The target was a phage protein, or possibly a single domain of one. Its binding site was largely helical, with a hydrophobic surface bordered by loops and charged side chains. The binder was a three-helix minibinder of 70 residues. All structures and binding outcomes described here came from prediction rather than measurement.

Target sequence: MNIKALIKKYEELWNEHSPFYEPVPYTSMVELFLKELKQLDEPEKVKVPQFMADWIDYFKKNGDWDLFQAMDYLFGKKEIREWLEYKNNQDLFARAWLDGYEVEKEKRYLVTLKNRQPLVKSQSGSTLYFSQDITARNYKGTQKELEDAKFGWVFDCPGIEIEEVK

Starting binder sequence: NNHSERDKALAAMIILKVARMMKLYFKARGGASEEEIEKIIEMLVDDLKDFLDEDQVKIIEKKIRDILYN

In silico complex, binder last:
């Protein structure tokens, strides 16, 4: 049996289901499932989080891992298993392995005091601080970068304004 | 089994999608007996055997069981 025959087999199984026996939310999921089956044979780069990209890169650089061995190994890791079991992330991992991937861009933030003083990077680049010059270049950082610089508290602080950079 | 690595992966992806849809169907109707679940597993595993090697089938069968019983 080939892939097209396998897809057709299960499309027909669900196409022959009567709506009479199925609740409305299930019917909507069947329609999504059938759409995804029809699109599955088309190559498409997916977006994955950075940690998953790191694992795929590791497996491809270190040994003769196949997709099934890699997925089985990752299921042994509690936090990664939780991610793999969420929504369609197993399919996401498989497509990233086979067809390549793009890393999800991390959101970047501008941080200001409500008196308009911007968070800026020091001239040396090693520290962040709030400048008294409201025209100073506002630092653009990810949440992790802000947390690493000891400014993670800005996300849950009265008197701070946060704006996501587009 | 003369299938490409791509076709083996696609077969596994299709079968896991079907397992998730069968779980959703069982949930929507109020559950399933062990006999019904084991029949679905047998059908899905039989289809996998057309594409995957025995060791690969065992890996995917474990995932199918996790989906249908949990």
């Amino acid at each position: 049996m080939n892939i097209k025959a396998l897809i057709k087999k299960y499309e027909e199984l669900w196409n022959e289901h009567s709506p009479f026996y199925e609740p409305v939310p299930y019917t909507s999921m069947v329609e999504l499932f059938l759409k995804e089956l029809k699109q599955l044979d088309e190559p498409e780069k997916v977006k994955v989080p950075q940690f998953m990209a790191d694992w795929i890169d590791y497996f491809k650089k270190n040994g003769d891992w196949d997709l099934f061995q890699a997925m089985d190994y990752l299921f042994g890791k509690k936090e990664i298993r939780e991610w793999l079991e969420y929504k369609n992330n197993q399919d996401l991992f498989a497509r990233a392995w086979l067809d390549g991937y793009e890393v999800e861009k991390e959101k970047r933030y501008l941080v200001t005091l409500k008196n308009r003083q911007p968070l800026v990077k020091s001239q040396s680049g090693s520290t962040l601080y709030f400048s008294q010059d409201i025209t100073a270049r506002n630092y653009k950082g990810t949440q992790k970068e802000l947390e690493d610089a000891k400014f993670g508290w800005v996300f849950d602080c009265p008197g701070i304004e946060i704006e996501e950079v587009k | 089994n003369n299938h490409s690595e791509r076709d083996k992966a696609l077969a596994a992806m299709i079968i896991l999608k079907v397992a998730r849809m069968m779980k959703l169907y069982f949930k929507a109707r109020g559950g399933a007996s062990e006999e019904e679940i084991e029949k679905i597993i047998e059908m899905l595993v039989d289809d996998l055997k057309d594409f995957l090697d025995e060791d690969q089938v065992k890996i995917i069968e474990k995932k199918i069981r996790d989906i249908l019983y949990n």

Initially, the binder's first helix ran along target Ile3, Tyr10, Trp14 and Phe33 and formed salt bridges with target Glu36, Asp91 and Asp99. Its second helix met the target's N-terminal region, and its third lay against target Phe68. Every change below was made in the binder.

## Design 1: Lys17Ser and Lys63Met

Lys17Ser and Lys63Met, placed in the starting design, seemed inconsequential for predicted binding. Ser17 gave up the lysine's salt bridges to target Glu36 and Asp91 but still touched Phe33, while Met63 retained the contacts with target Met71 and Phe75. Those salt bridges were apparently dispensable, unless the methionine compensated. The starting design remained the running best.

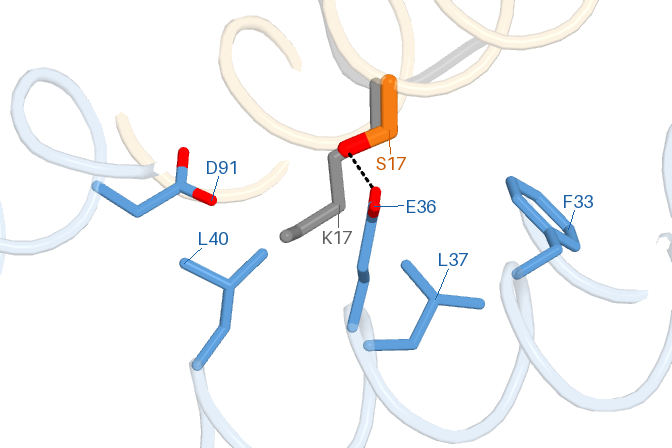
Lys17Ser near target Phe33, Glu36 and Asp91, with the old side chain gray, the new one orange and target residues blue. These views use one predicted model apiece and draw its polar contacts as dashes; only those that persist from model to model count as bonds in the text.

## Design 2: Arg20Tyr

For Arg20Tyr, predicted binding was greatly weakened relative to the running best. Binder Arg20 had formed a salt bridge with target Asp91, which a neutral tyrosine cannot reproduce. The variant could not be placed reliably on the target, so the lost charge pairing was only a plausible cause.

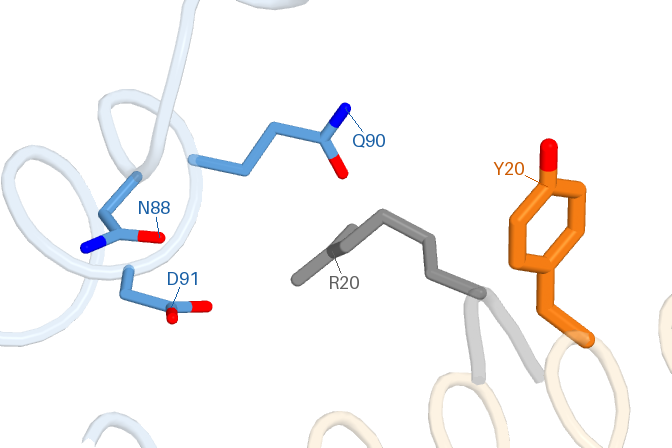
Arg20Tyr near target Asn88, Gln90 and Asp91.

## Design 3: Glu5Trp and Arg20Tyr

When Glu5Trp and Arg20Tyr were modeled, the complex was strongly destabilized. Binder Glu5 had only grazed target Leu98, and no dependable arrangement emerged for the variant. Because Arg20Tyr alone had a similar effect, the tryptophan could be said only to have provided no rescue.

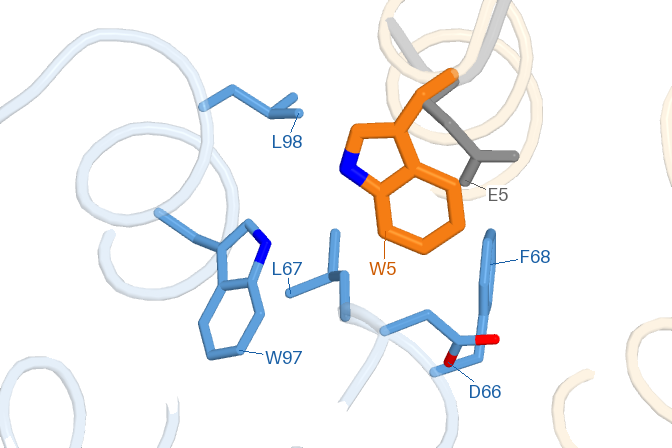
Glu5Trp, overlaid on the earlier pose, near target Leu67, Trp97 and Leu98.

## Design 4: Arg6Gln, Asp47Met and Ile59Leu

The expectation for Arg6Gln, Asp47Met and Ile59Leu was much weaker binding. Binder Arg6 had paired with target Asp99, Asp47 had formed a salt bridge to target Lys9 and a hydrogen bond to Tyr10, and Ile59 had touched target Phe68 and Asp72. Removing the charges may have mattered, but the variant's placement was uncertain and no change was isolated.

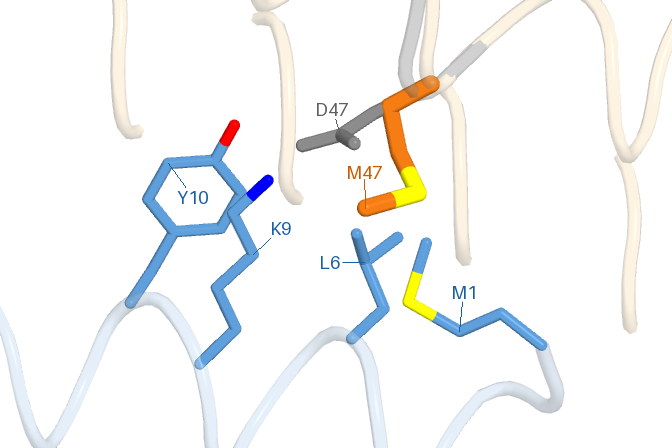
Asp47Met, overlaid on the earlier pose, near target Met1, Leu6, Lys9 and Tyr10.

## Design 5: Ala9Ser

With Ala9Ser, the complex was predicted to form far less readily. The alanine's methyl group had rested against target Leu98. No trustworthy model of the new complex was obtained, but a hydroxyl would presumably be costly to bury in such a close, nonpolar contact.

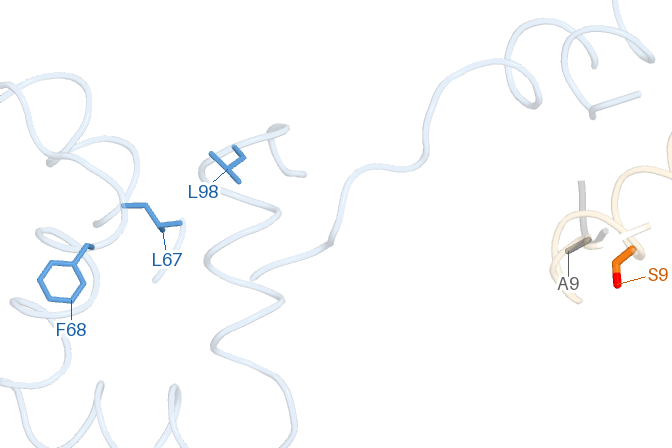
Ala9Ser near target Leu67, Phe68 and Leu98.

## Design 6: Met21Phe and Ile60Met

The variant with Met21Phe and Ile60Met was predicted to bind more strongly. Phe21 kept the methionine's contacts with target Trp14, Met29, Val30 and Phe33, though not Tyr26, and its broad, rigid ring may have filled this hydrophobic pocket better. Met60 touched target Phe68, as isoleucine had. The credit could not be divided, and both changes entered the running best.

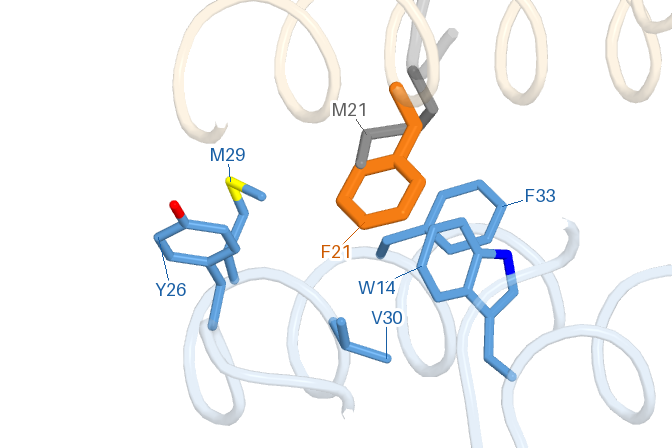
Met21Phe among target Trp14, Tyr26, Met29, Val30 and Phe33.

## Design 7: Tyr25Asp and Phe26Leu

Tyr25Asp and Phe26Leu appeared highly unfavorable to predicted binding. Binder Tyr25 had lain against target Trp14, Ser18 and Met29, hydrogen bonding to Ser18 and Glu22, whereas aspartate reached only target Tyr26. Leu26 lost the phenylalanine's contact with target Phe20. The smaller side chains probably left this target loop poorly covered.

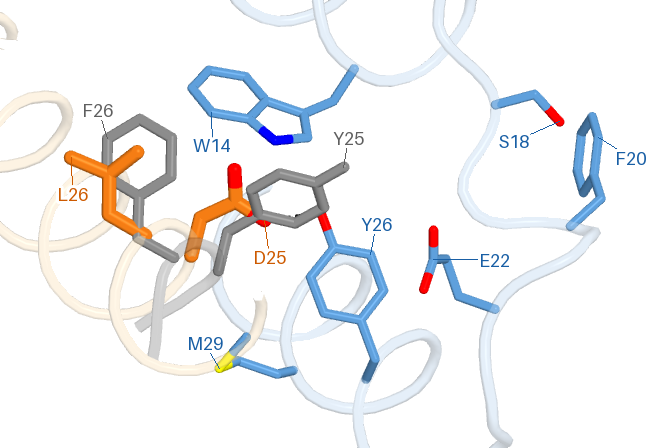
Tyr25Asp and Phe26Leu near target Trp14, Ser18, Phe20, Glu22 and Tyr26.

## Design 8: Val18Met and Met22Tyr

For Val18Met and Met22Tyr, computed binding fell far below that of the running best. Met18 added target Trp14 to the valine's contacts with Tyr10 and Phe33, but Tyr22 only brushed Leu13 and Trp14, where methionine had sat firmly against Trp14. Crowding by the longer side chain at position 18, or a poorly accommodated hydroxyl at 22, could have been responsible.

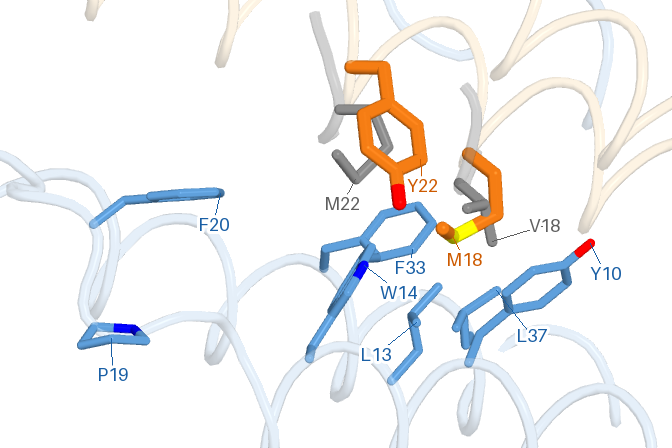
Val18Met and Met22Tyr near target Tyr10, Leu13, Trp14 and Phe33.

## Design 9: Arg20His, Asp47Phe and Lys63Gln

Modeling Arg20His, Asp47Phe and Lys63Gln gave a severely destabilized complex. Binder Arg20 and Asp47 had paired with target Asp91 and Lys9, respectively, while Lys63 had been peripheral. The variant had no reliable placement, but the result was consistent with the earlier losses of charge at positions 20 and 47.

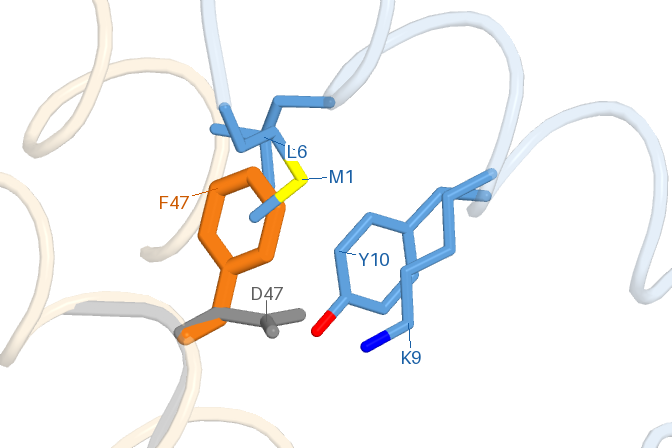
Asp47Phe, overlaid on the earlier pose, near target Met1, Leu6, Lys9 and Tyr10.

## Design 10: Glu5Met, Ile14Leu and Arg29Asn

Glu5Met, Ile14Leu and Arg29Asn were expected to weaken binding substantially. Met5 gained contacts with target Asp66 and Phe68, and Leu14 exchanged target Ile3 for Tyr10 within the hydrophobic patch. Asn29 replaced a salt bridge to target Glu22 with a hydrogen bond to Tyr26. Either the altered branching at position 14 or the lost charge might have outweighed the gains.

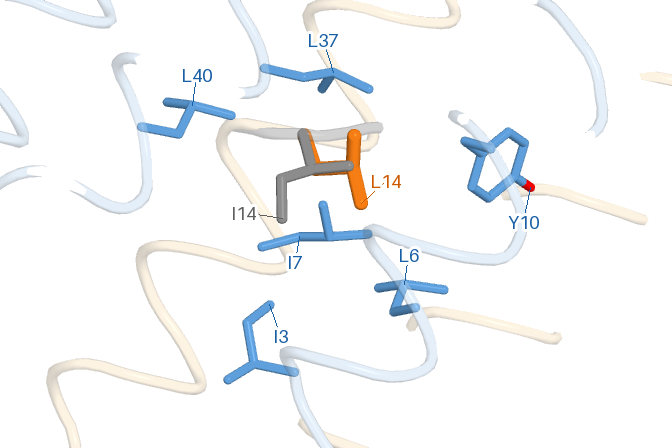
Ile14Leu among target Ile3, Leu6, Ile7, Tyr10, Leu37 and Leu40.

## Design 11: Glu5Asn, Tyr25Trp and Phe51Trp

After Glu5Asn, Tyr25Trp and Phe51Trp, the modeled complex formed much less readily. Trp25 touched more of the target loop, including Phe20 and Pro25, but lacked the tyrosine's hydrogen bonds to Ser18 and Glu22. Asn5 made no persistent contact. Trp51 kept the phenylalanine's partners, although nearby binder Asp47 no longer rested against target Met1 and Tyr10. Extra bulk may have disturbed both regions.

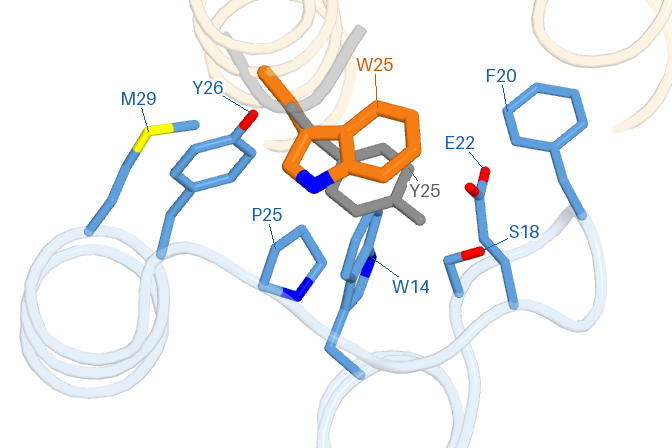
Tyr25Trp near target Trp14, Ser18, Phe20, Glu22 and Pro25.

## Design 12: Leu16Phe, Met22Phe and Leu24Glu

The variant carrying Leu16Phe, Met22Phe and Leu24Glu was computed to bind more strongly. Phe16 reached target Met71 and Gln90, where leucine had made no lasting contact. Phe22 extended beyond target Trp14 to Pro19 and Phe20, while Glu24 largely withdrew from target Met29. The rings plausibly buried more nonpolar surface, although neither was tested alone. All three changes were carried forward.

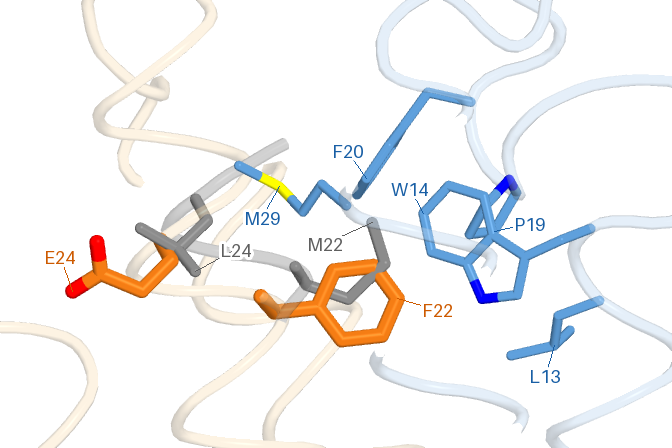
Met22Phe and Leu24Glu near target Trp14, Pro19, Phe20 and Met29.

## Design 13: Phe16Tyr, Glu36Gln and Phe51Leu

Phe16Tyr, Glu36Gln and Phe51Leu seemed very unfavorable to computed binding. Tyr16 hydrogen bonded to target Gln90 but left Met71, and binder Gln36 lost the glutamate's contact with target Phe20. Leu51 touched only target Met1, whereas phenylalanine had also covered Asn2, Ile3 and Leu6. Reduced hydrophobic burial was a likely contributor.

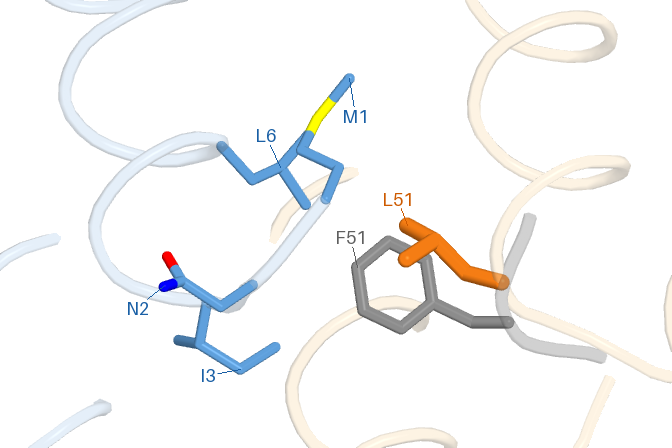
Phe51Leu near target Met1, Asn2, Ile3 and Leu6.

## Design 14: Ile59Tyr

For Ile59Tyr, predicted binding was essentially unchanged relative to the running best. Isoleucine had lain against target Phe68 and Asp72, whereas tyrosine offered a hydrogen bond to Asp72 instead. The exchange appeared roughly even and was not retained.

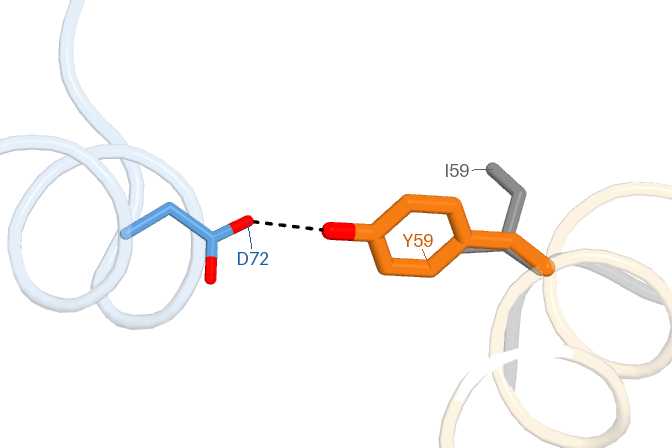
Ile59Tyr near target Asp72, with the old binder overlaid on the new pose.

## Design 15: Gln56Lys

When Gln56Lys was modeled, the complex was stabilized. Glutamine had hydrogen bonded to target Asp66 and touched Phe68, yet lysine made no consistent contact, so local interactions did not explain the gain. Elsewhere, binder Met13 settled against target Leu67, Phe68 and Met71. That shift, or longer-range attraction to acidic target residues, may have helped. This design became the running best.

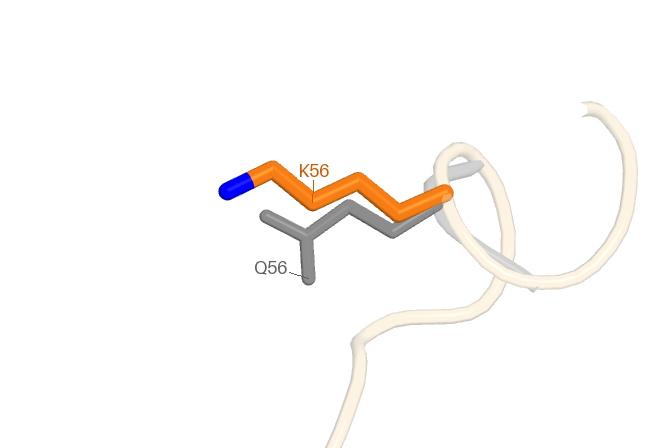
Gln56Lys, with the old binder overlaid on the new pose and no target residue close enough to be drawn.

## Design 16: Phe21Leu

Phe21Leu was expected to weaken binding sharply. Leucine touched all of the phenylalanine's target partners, and Tyr26 besides, while binder Met13 lost target Leu67, Phe68 and Met71. Reaching the same neighbors evidently did not ensure the same fit, and the pocket probably preferred a flat aromatic ring to a smaller aliphatic side chain.

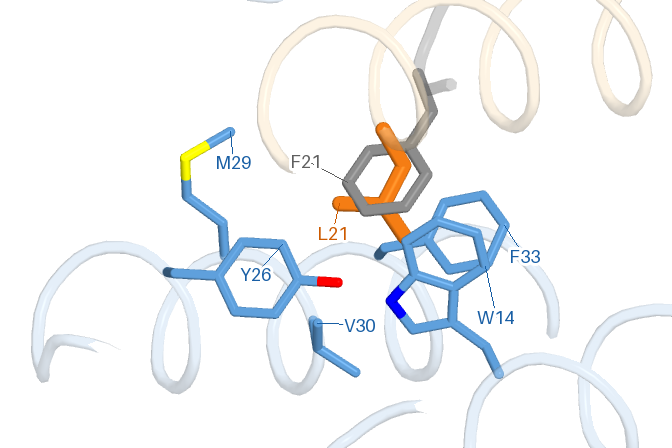
Phe21Leu among target Trp14, Tyr26, Met29, Val30 and Phe33.

## Design 17: Ala9Phe, Phe21Tyr and Met43Phe

With Ala9Phe, Phe21Tyr and Met43Phe, the complex was predicted to form far less readily. The original residues had met target Leu98, the Trp14 pocket, and Tyr10 and Leu13, respectively. No credible arrangement was found for the variant. Added bulk at positions 9 and 43, or a buried hydroxyl at 21, were possible but unresolved causes.

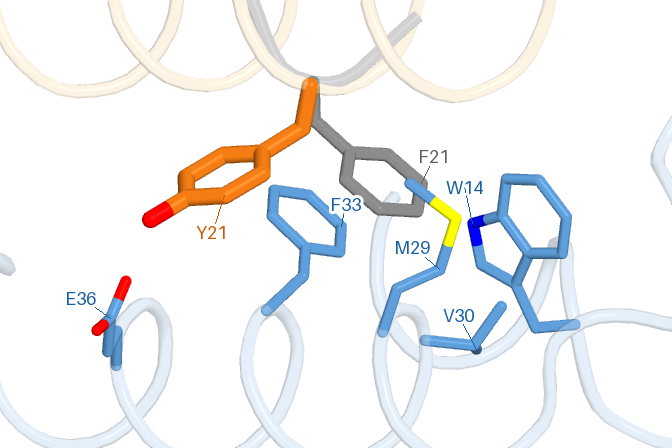
Phe21Tyr, overlaid on the earlier pose, near target Trp14, Met29, Val30 and Phe33.

## The overall best design

Design 15 was the best overall, with a confidently modeled interface and far stronger predicted binding than the start. It carried Leu16Phe, Met21Phe, Met22Phe, Leu24Glu, Gln56Lys and Ile60Met.

Final binder sequence: NNHSERDKALAAMIIFKVARFFKEYFKARGGASEEEIEKIIEMLVDDLKDFLDEDKVKIMEKKIRDILYN

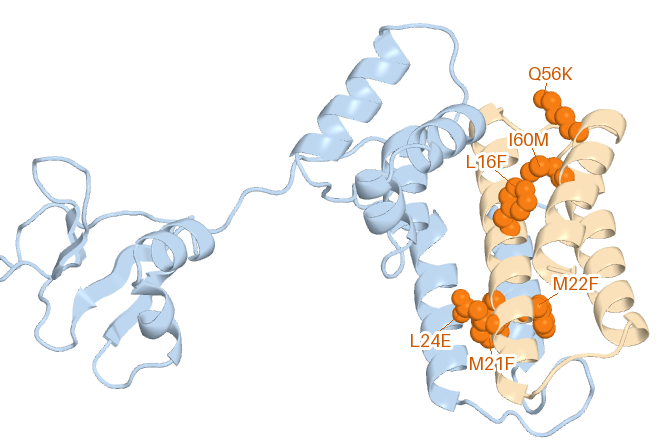
The final complex, with the target pale blue, the binder pale orange and side chains that differ from the start as orange spheres.

## What the target wanted from a binder

The predictions favored a hydrophobic first helix, with phenylalanine at binder position 21 facing target Trp14, Met29, Val30 and Phe33, and a small nonpolar residue at 9 against target Leu98. Binder Met13, Ile14 and Val18 completed this face. Evidence from combined changes also favored Phe16 near target Phe68 and Met71, Phe22 and Phe26 against target Phe20, Tyr25 by target Glu22, and Phe51 over the target's N-terminus.

Around this core, the models favored Lys56 and the retention of Arg20, although neither made a steady contact in the final complex. With less certainty, they favored Arg6, Arg29 and Asp47 opposite target Asp99, Glu22 and Lys9. Binder positions 17, 59 and 63 tolerated some substitution.

The clearest changes to avoid were Ala9Ser, Arg20Tyr and Phe21Leu, each highly unfavorable on its own in the predictions. Designs that put tyrosine at binder positions 16, 21 or 22, or replaced Tyr25 or Phe51, also fared poorly, always alongside other changes. Touching more target residues did not by itself improve predicted binding, which seemed to depend more on matching shape and polarity.